# Substitutions in a nanobody against UPF0235 protein DEO34_05110

The target is UPF0235 protein DEO34_05110 from Gammaproteobacteria.

Target sequence: MSVRNIQFSLRPRIIKEFFALHKNGDELPVWLIWKHEGWLVQLAIRSGARETRADGVLNDRLKLFVKAPPIEGRANQTIIAAIAEAVDTTRSGVQLVSGLKSKQKSVRIELPREAGMRLSQQLASIGH

Starting nanobody, numbered sequentially along the chain: EVQLVESGGGLVQAGGSLRLSCVASGITISDRHMAWYRQPPGNERDWVATIGKKGTLYADSVKGRFTVSRDNAKNTLYLQMNSLEPEDTATYYCWDNDDKIWGQGTLVTVSS

Predicted complex (target, then binder):
């Protein structure tokens, strides 16, 4: 997102407002990226959990425990279903785009650019 | 056969209000992910608002002025548009994200 133009000889109040605006504009987590007209979610997966839930960040990825046996097709379907439910969209609007057989997965979500802050909160709160 | 039919468009003065309707047939809109889009003359189709199972989202350009809602008994999606501006002039489309179905559109013209 582009930074607004600010005059370098600004009063302290204007400088504070610029930093607050810039900080608010940078509040999206590193694991949530706007790319190719959709949202890319970087995940660190732990399968075999008792409940599907988000658990903070691991290596710049959203850590997600997944209630599914370690059979790749079932874990991936559980991830897609949990994300679609959490962000209030259709399953067809959520696609696994990398990491089919990996604990490091990337998921694409078909939601508008304006949804970013809400999306980050919904994803971080899965299972809570 | 799934169909979405929009109505309620027309000519309105800046500052005025309109309510658009989208009547669905062949589906039940309750608990579906529905949206409104608009296409200004000569421009691309832009997202306006979404209504899902848990809530609503609005484009920044319409937030506070437009409200999306649905009446499940009438199987109808609404867009209440207040404080209209000339920049809101567009053909407005209803979208069913679950079945990927567009309506045929209703024209809104906002005069200065």
């Amino acid at each position: 997102m582009s930074v607004r133009n600010i005059q370098f000889s600004l009063r302290p109040r204007i400088i504070k407002e610029f930093f607050a605006l810039h900080k608010n504009g940078d509040e999206l987590p590193v694991w949530l990226i706007w790319k190719h007209e959709g949202w890319l979610v970087q995940l660190a997966i732990r399968s075999g959990a008792r409940e599907t839930r988000a658990d903070g960040v691991l290596n710049d990825r959203l850590k997600l425990f997944v209630k599914a046996p370690p059979i790749e097709g079932r874990a991936n379907q559980t991830i897609i279903a949990a994300i679609a439910e959490a962000v209030d969209t259709t399953r067809s609007g959520v696609q696994l785009v990398s990491g089919l057989k990996s604990k490091q997965k990337s998921v694409r979500i078909e939601l508008p650019r304006e949804a970013g802050m809400r999306l980050s909160q919904q994803l971080a709160s899965i299972g809570h | 056969e799934v169909q979405l039919v929009e109505s309620g468009g027309g000519l309105v003065q800046a500052g005025g209000s309109l309510r658009l309707s989208c009547v669905a047939s062949g589906i039940t809109i309750s608990d579906r992910h529905m949206a409104w889009y608009r296409q200004p003359p000569g421009n691309e189709r832009d997202w306006v608002a979404t209504i899902g199972k848990k809530g609503t989202l609005y484009a920044d350009s319409v937030k506070g002025r437009f409200t999306v809602s649905r009446d499940n008994a009438k199987n109808t999606l609404y867009l209440q548009m207040n404080s209209l501006e000339p920049e809101d002039t567009a053909t407005y489309y209803c979208w069913d994200n679950d079945d990927k179905i567009w309506g045929q559109g209703t024209l809104v013209t906002v005069s200065s």

All structures and binding effects described here are inferred by computation, not observed in experiments.

## Methionine in place of Gly52, leucine in place of Gly55

Q: Both CDR2 glycines graze the target's Asp88, and Gly55 also its Arg118. What happens with methionine at 52 and leucine at 55?

A: The mutant is far less likely to bind, by the model, and the starting design remains the baseline. No reliable pose emerges. The loop may lack room for either side chain or both.

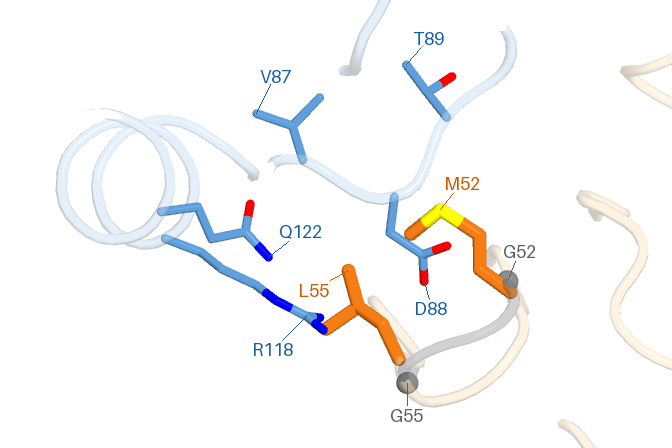
Met52 and Leu55 laid onto the earlier pose near target Asp88 and Arg118, with old side chains gray, new ones orange and target residues blue. Here and below, any dashes link polar atoms that lie close in one sampled model; the text goes by what most predictions agree on, which may be fewer bonds.

## Glutamate in place of Leu57

Q: Leu57 in CDR2 rests against the target's helical Ala115 and Arg118. How does glutamate fare?

A: It comes out far behind in the prediction, with no dependable pose. Although glutamate could pair with arginine, this patch probably prefers a nonpolar surface.

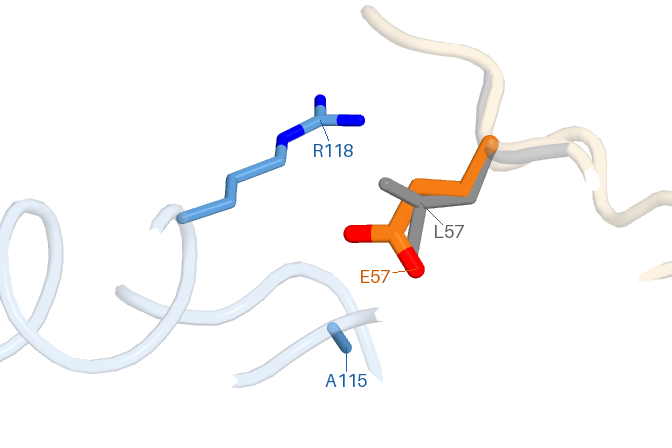
Glu57 laid onto the earlier pose, with target Ala115 and Arg118.

## Glutamine in place of Lys54

Q: Lys54 in CDR2 makes a salt bridge with the target's Glu85, hydrogen-bonds to its backbone and also contacts Asp88. What does glutamine do?

A: The substitution is predicted to weaken binding, and the placement becomes uncertain. Shorter and neutral, glutamine may suit this acidic patch less well.

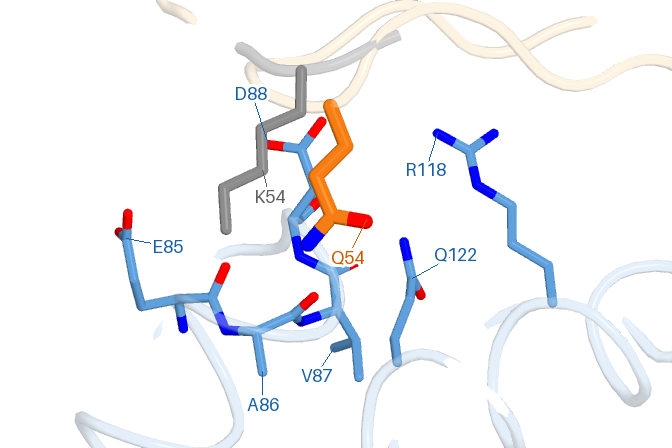
Gln54 laid onto the earlier pose, with target Glu85 and Asp88.

## Methionine in place of Asn97

Q: Asn97 in CDR3 only brushes the target's Thr89 and Thr90. What about methionine?

A: This mutant comes out ahead in the prediction and becomes the baseline. Met97 also lightly touches the target's Leu111, while the nanobody's Thr56 loses a backbone hydrogen bond to target Arg118. A nonpolar neighbor may suit Leu111, though such faint contact is a thin explanation.

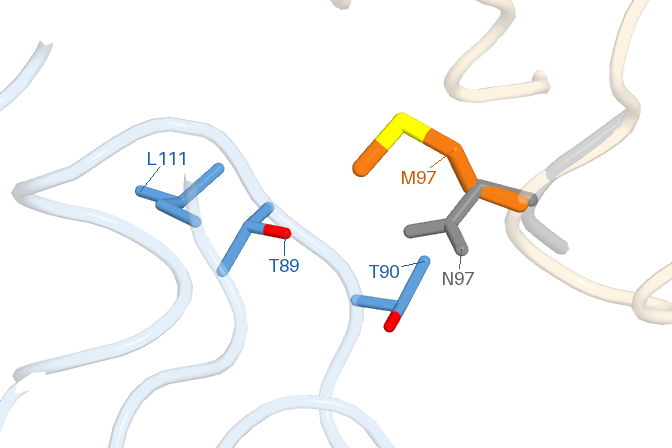
Met97 with target Thr89, Thr90 and Leu111.

## Histidine in place of Gly52, arginine in place of Lys100

Q: Gly52 skims the target's Asp88, and Lys100 in CDR3 forms a salt bridge with its Glu110. How do histidine at 52 and arginine at 100 fare?

A: Together they are predicted to weaken binding greatly, leaving no trustworthy pose. Arginine keeps the charge, so crowding at 52 seems the likelier cause, but the effects are not separated.

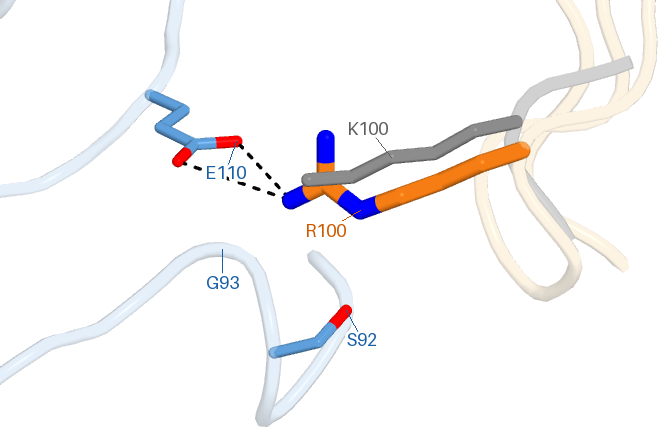
Arg100 with target Ser92, Gly93 and Glu110.

## Threonine in place of His33, tyrosine in place of Gly52

Q: His33 in CDR1 hydrogen-bonds to the target's Asp88 and lies against its loop from Asp88 to Thr90, which Gly52 just touches. What follows from threonine at 33 and tyrosine at 52?

A: By the model, binding is much less likely, and no convincing complex forms. Threonine may fall short of the loop, or tyrosine may crowd it.

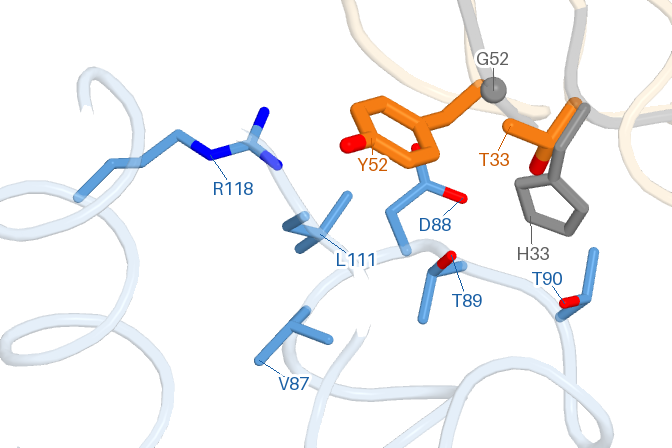
Thr33 and Tyr52 laid onto the earlier pose, with target Asp88, Thr89 and Thr90.

## Tyrosine in place of His33, serine in place of Lys53

Q: His33 sits against that same loop, and the backbone of Lys53 in CDR2 hydrogen-bonds to the target's Asp88. What if they become tyrosine and serine, respectively?

A: The prediction puts the mutant far behind, without a settled pose. Serine could still make a backbone bond, so suspicion falls more on losing histidine's size and bonding geometry.

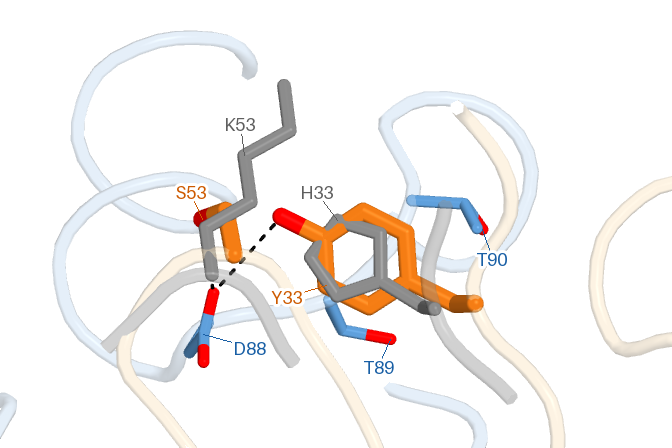
Tyr33 and Ser53 with target Asp88, Thr89 and Thr90.

## Glutamate in place of Asp98, serine in place of Lys100

Q: Asp98 in CDR3 leans on the target's Thr90, while Lys100 pairs with its Glu110. How do glutamate at 98 and serine at 100 compare?

A: The mutant is less likely to bind, by the model. Glu98 still meets Thr90, but Ser100 holds no lasting contact. The missing salt bridge is a plausible cause.

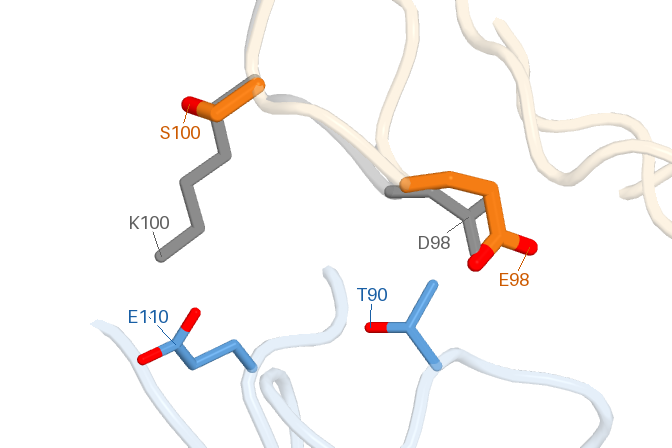
Glu98 and Ser100 with target Thr90 and Glu110.

## Tyrosine in place of Lys53, methionine in place of Leu57

Q: Lys53 bonds to the target's Asp88 through its backbone, and Leu57 covers the target's Ala115 and Arg118. What do tyrosine at 53 and methionine at 57 bring?

A: They are predicted to strengthen binding, and both join the baseline. Each keeps its predecessor's contacts, while the nanobody's Lys54 loses its salt bridge to target Glu85. Flexible methionine may fit the helix better, but the contacts do not explain the gain.

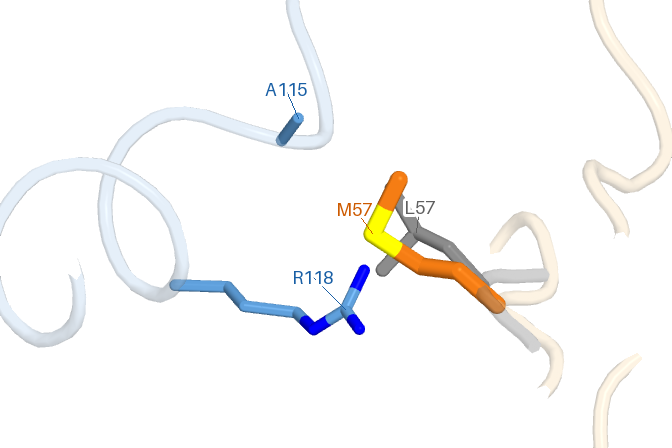
Met57 with target Ala115 and Arg118.

## Threonine in place of Gly52, glycine in place of Asp98

Q: Gly52 grazes the target's Asp88, and Asp98 rests on its Thr90. What happens with threonine at 52 and glycine at 98?

A: Predicted binding weakens sharply, and the model finds no reliable placement. Branched threonine may crowd CDR2, while glycine leaves no side chain to meet Thr90.

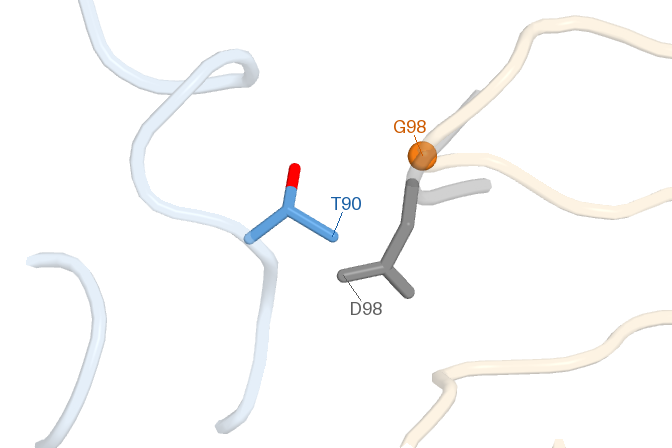
Gly98 laid onto the earlier pose, with target Thr90.

## Alanine in place of Gly52

Q: Gly52 makes only glancing contact with the target's Asp88. What does alanine do on its own?

A: It comes out behind in the prediction. Ala52 still brushes Asp88 and the nanobody's Lys54 regains its salt bridge, but its His33 loses a hydrogen bond to Asp88. Even a methyl group seems to disturb the fit, consistent with the larger residues tried here.

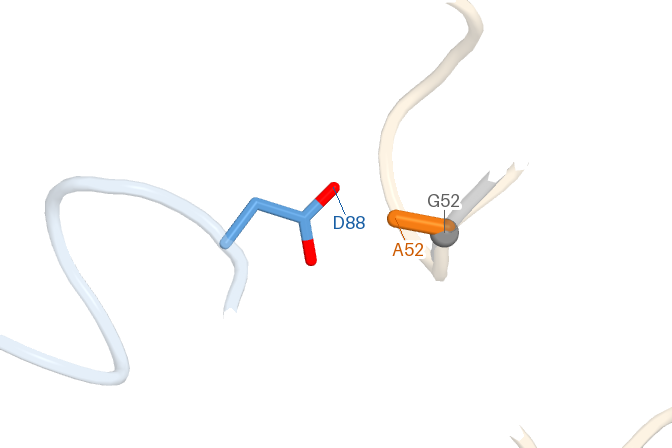
Ala52 and target Asp88, with the old binder laid onto the new pose.

## Tryptophan in place of Met57

Q: Met57 lies against the target's Ala115 and Arg118. How does tryptophan compare?

A: The prediction is about level, so methionine stays. Trp57 contacts Arg118 but no longer packs against Ala115. Its broad ring may offset that loss by covering the arginine.

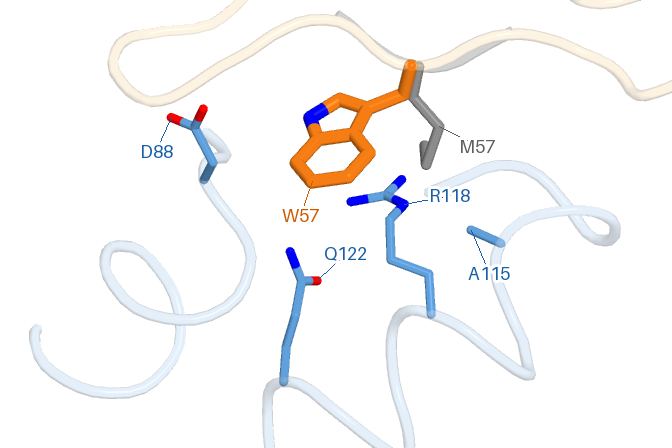
Trp57 with target Ala115 and Arg118.

## Glycine in place of His33, tyrosine in place of Asp98

Q: His33 hydrogen-bonds to the target's Asp88 and lines its loop, where Asp98 meets Thr90. What about glycine at 33 and tyrosine at 98?

A: This pair falls far behind in the prediction and yields no credible pose. Glycine removes a central side chain and tyrosine adds bulk, so either could be responsible.

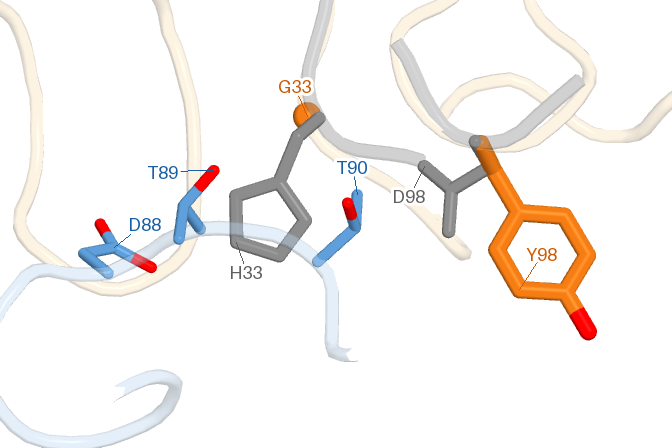
Gly33 and Tyr98 laid onto the earlier pose, with target Asp88, Thr89 and Thr90.

## Leucine in place of Lys54, glycine in place of Ala59

Q: Lys54 hydrogen-bonds to the backbone of the target's Glu85 and contacts its Asp88, while Ala59 in CDR2 skims its Glu114. How do leucine at 54 and glycine at 59 fare?

A: The model rates binding as far less likely. Leu54 keeps the Asp88 contacts but loses the Glu85 bond, Gly59 has no steady contact, and the nanobody's Met57 slips off target Ala115. As with glutamine, losing lysine's charged tip may matter, though Gly59 could share the blame.

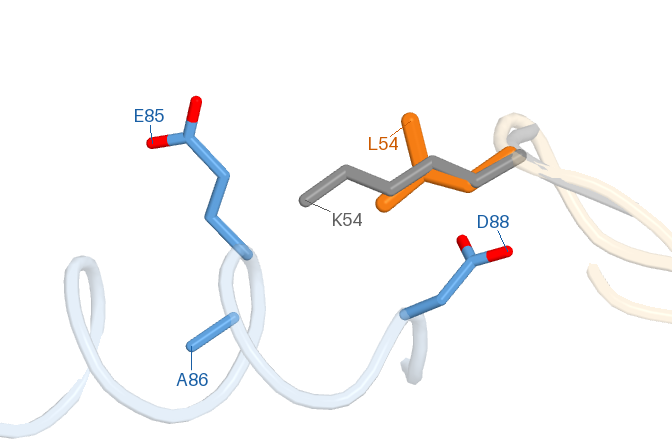
Leu54 with target Glu85, Ala86 and Asp88.

## Leucine in place of Tyr53, asparagine in place of Asp98

Q: Tyr53 makes a backbone hydrogen bond to the target's Asp88, and Asp98 touches its Thr90. What follows from leucine at 53 and asparagine at 98?

A: The mutant is more likely to bind, by the model, and becomes the baseline. Both contacts persist, and the nanobody's Lys54 recovers its salt bridge to target Glu85. Shedding a negative charge near an acidic surface may help, but neither substitution can be credited alone.

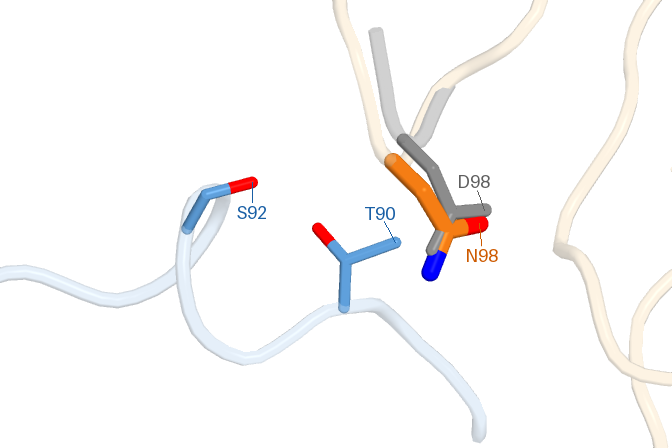
Asn98 with target Thr90 and Ser92.

## Arginine in place of Leu53, leucine in place of Asn98

Q: Leu53 bonds through its backbone to the target's Asp88, and Asn98 rests on its Thr90. What happens with arginine at 53 and leucine at 98?

A: A large weakening of binding is predicted, with no dependable pose, so the baseline stands. Position 53 has accommodated varied side chains, including lysine, which suggests that losing a polar group at 98 is the likelier cause.

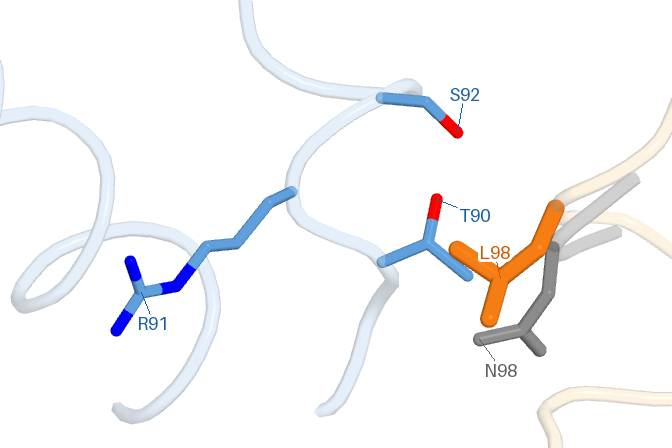
Leu98 laid onto the earlier pose, with target Thr90, Arg91 and Ser92.

## The resulting design

The best design carries Leu53, Met57, Met97 and Asn98. It comes out far ahead of the start in the prediction, with moderate confidence in its interface.

Final sequence: EVQLVESGGGLVQAGGSLRLSCVASGITISDRHMAWYRQPPGNERDWVATIGLKGTMYADSVKGRFTVSRDNAKNTLYLQMNSLEPEDTATYYCWDMNDKIWGQGTLVTVSS

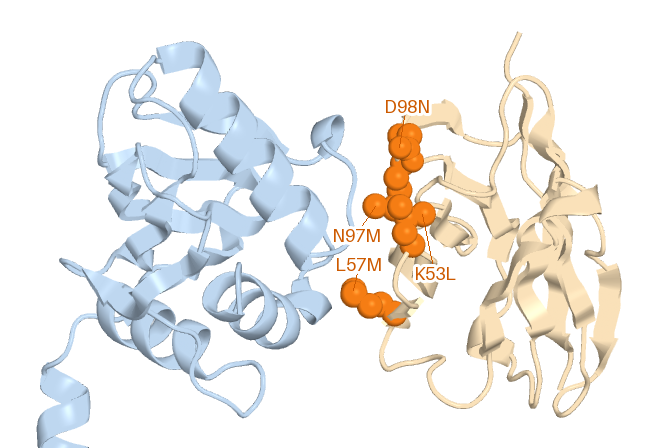
The final complex, target pale blue and nanobody pale orange, with side chains that differ from the start as orange spheres.

## What this target wants from a binder

The predictions favor a close fit around the target's loop from Asp88 to Thr90. The nanobody's His33 hydrogen-bonds to this loop, and its backbone at 53, 54 and 55 bonds to Asp88. They favor keeping histidine at 33, although it was only replaced in paired substitutions, and glycine at 52, where even alanine costs predicted binding. Position 53 appears more permissive.

Around that center, the model favors the nanobody's Lys54 and Lys100 facing the target's Glu85 and Glu110, respectively. A sizeable nonpolar side chain at 57 suits target Ala115 and Arg118, and framework Trp47, never varied, rests on target Pro112 and Glu114. In CDR3, methionine is favored at 97 and, more tentatively, a compact polar residue at 98 beside target Thr90.

The predictions argue against any added side chain at 52, an acidic residue at 57, and giving up the lysine at 54.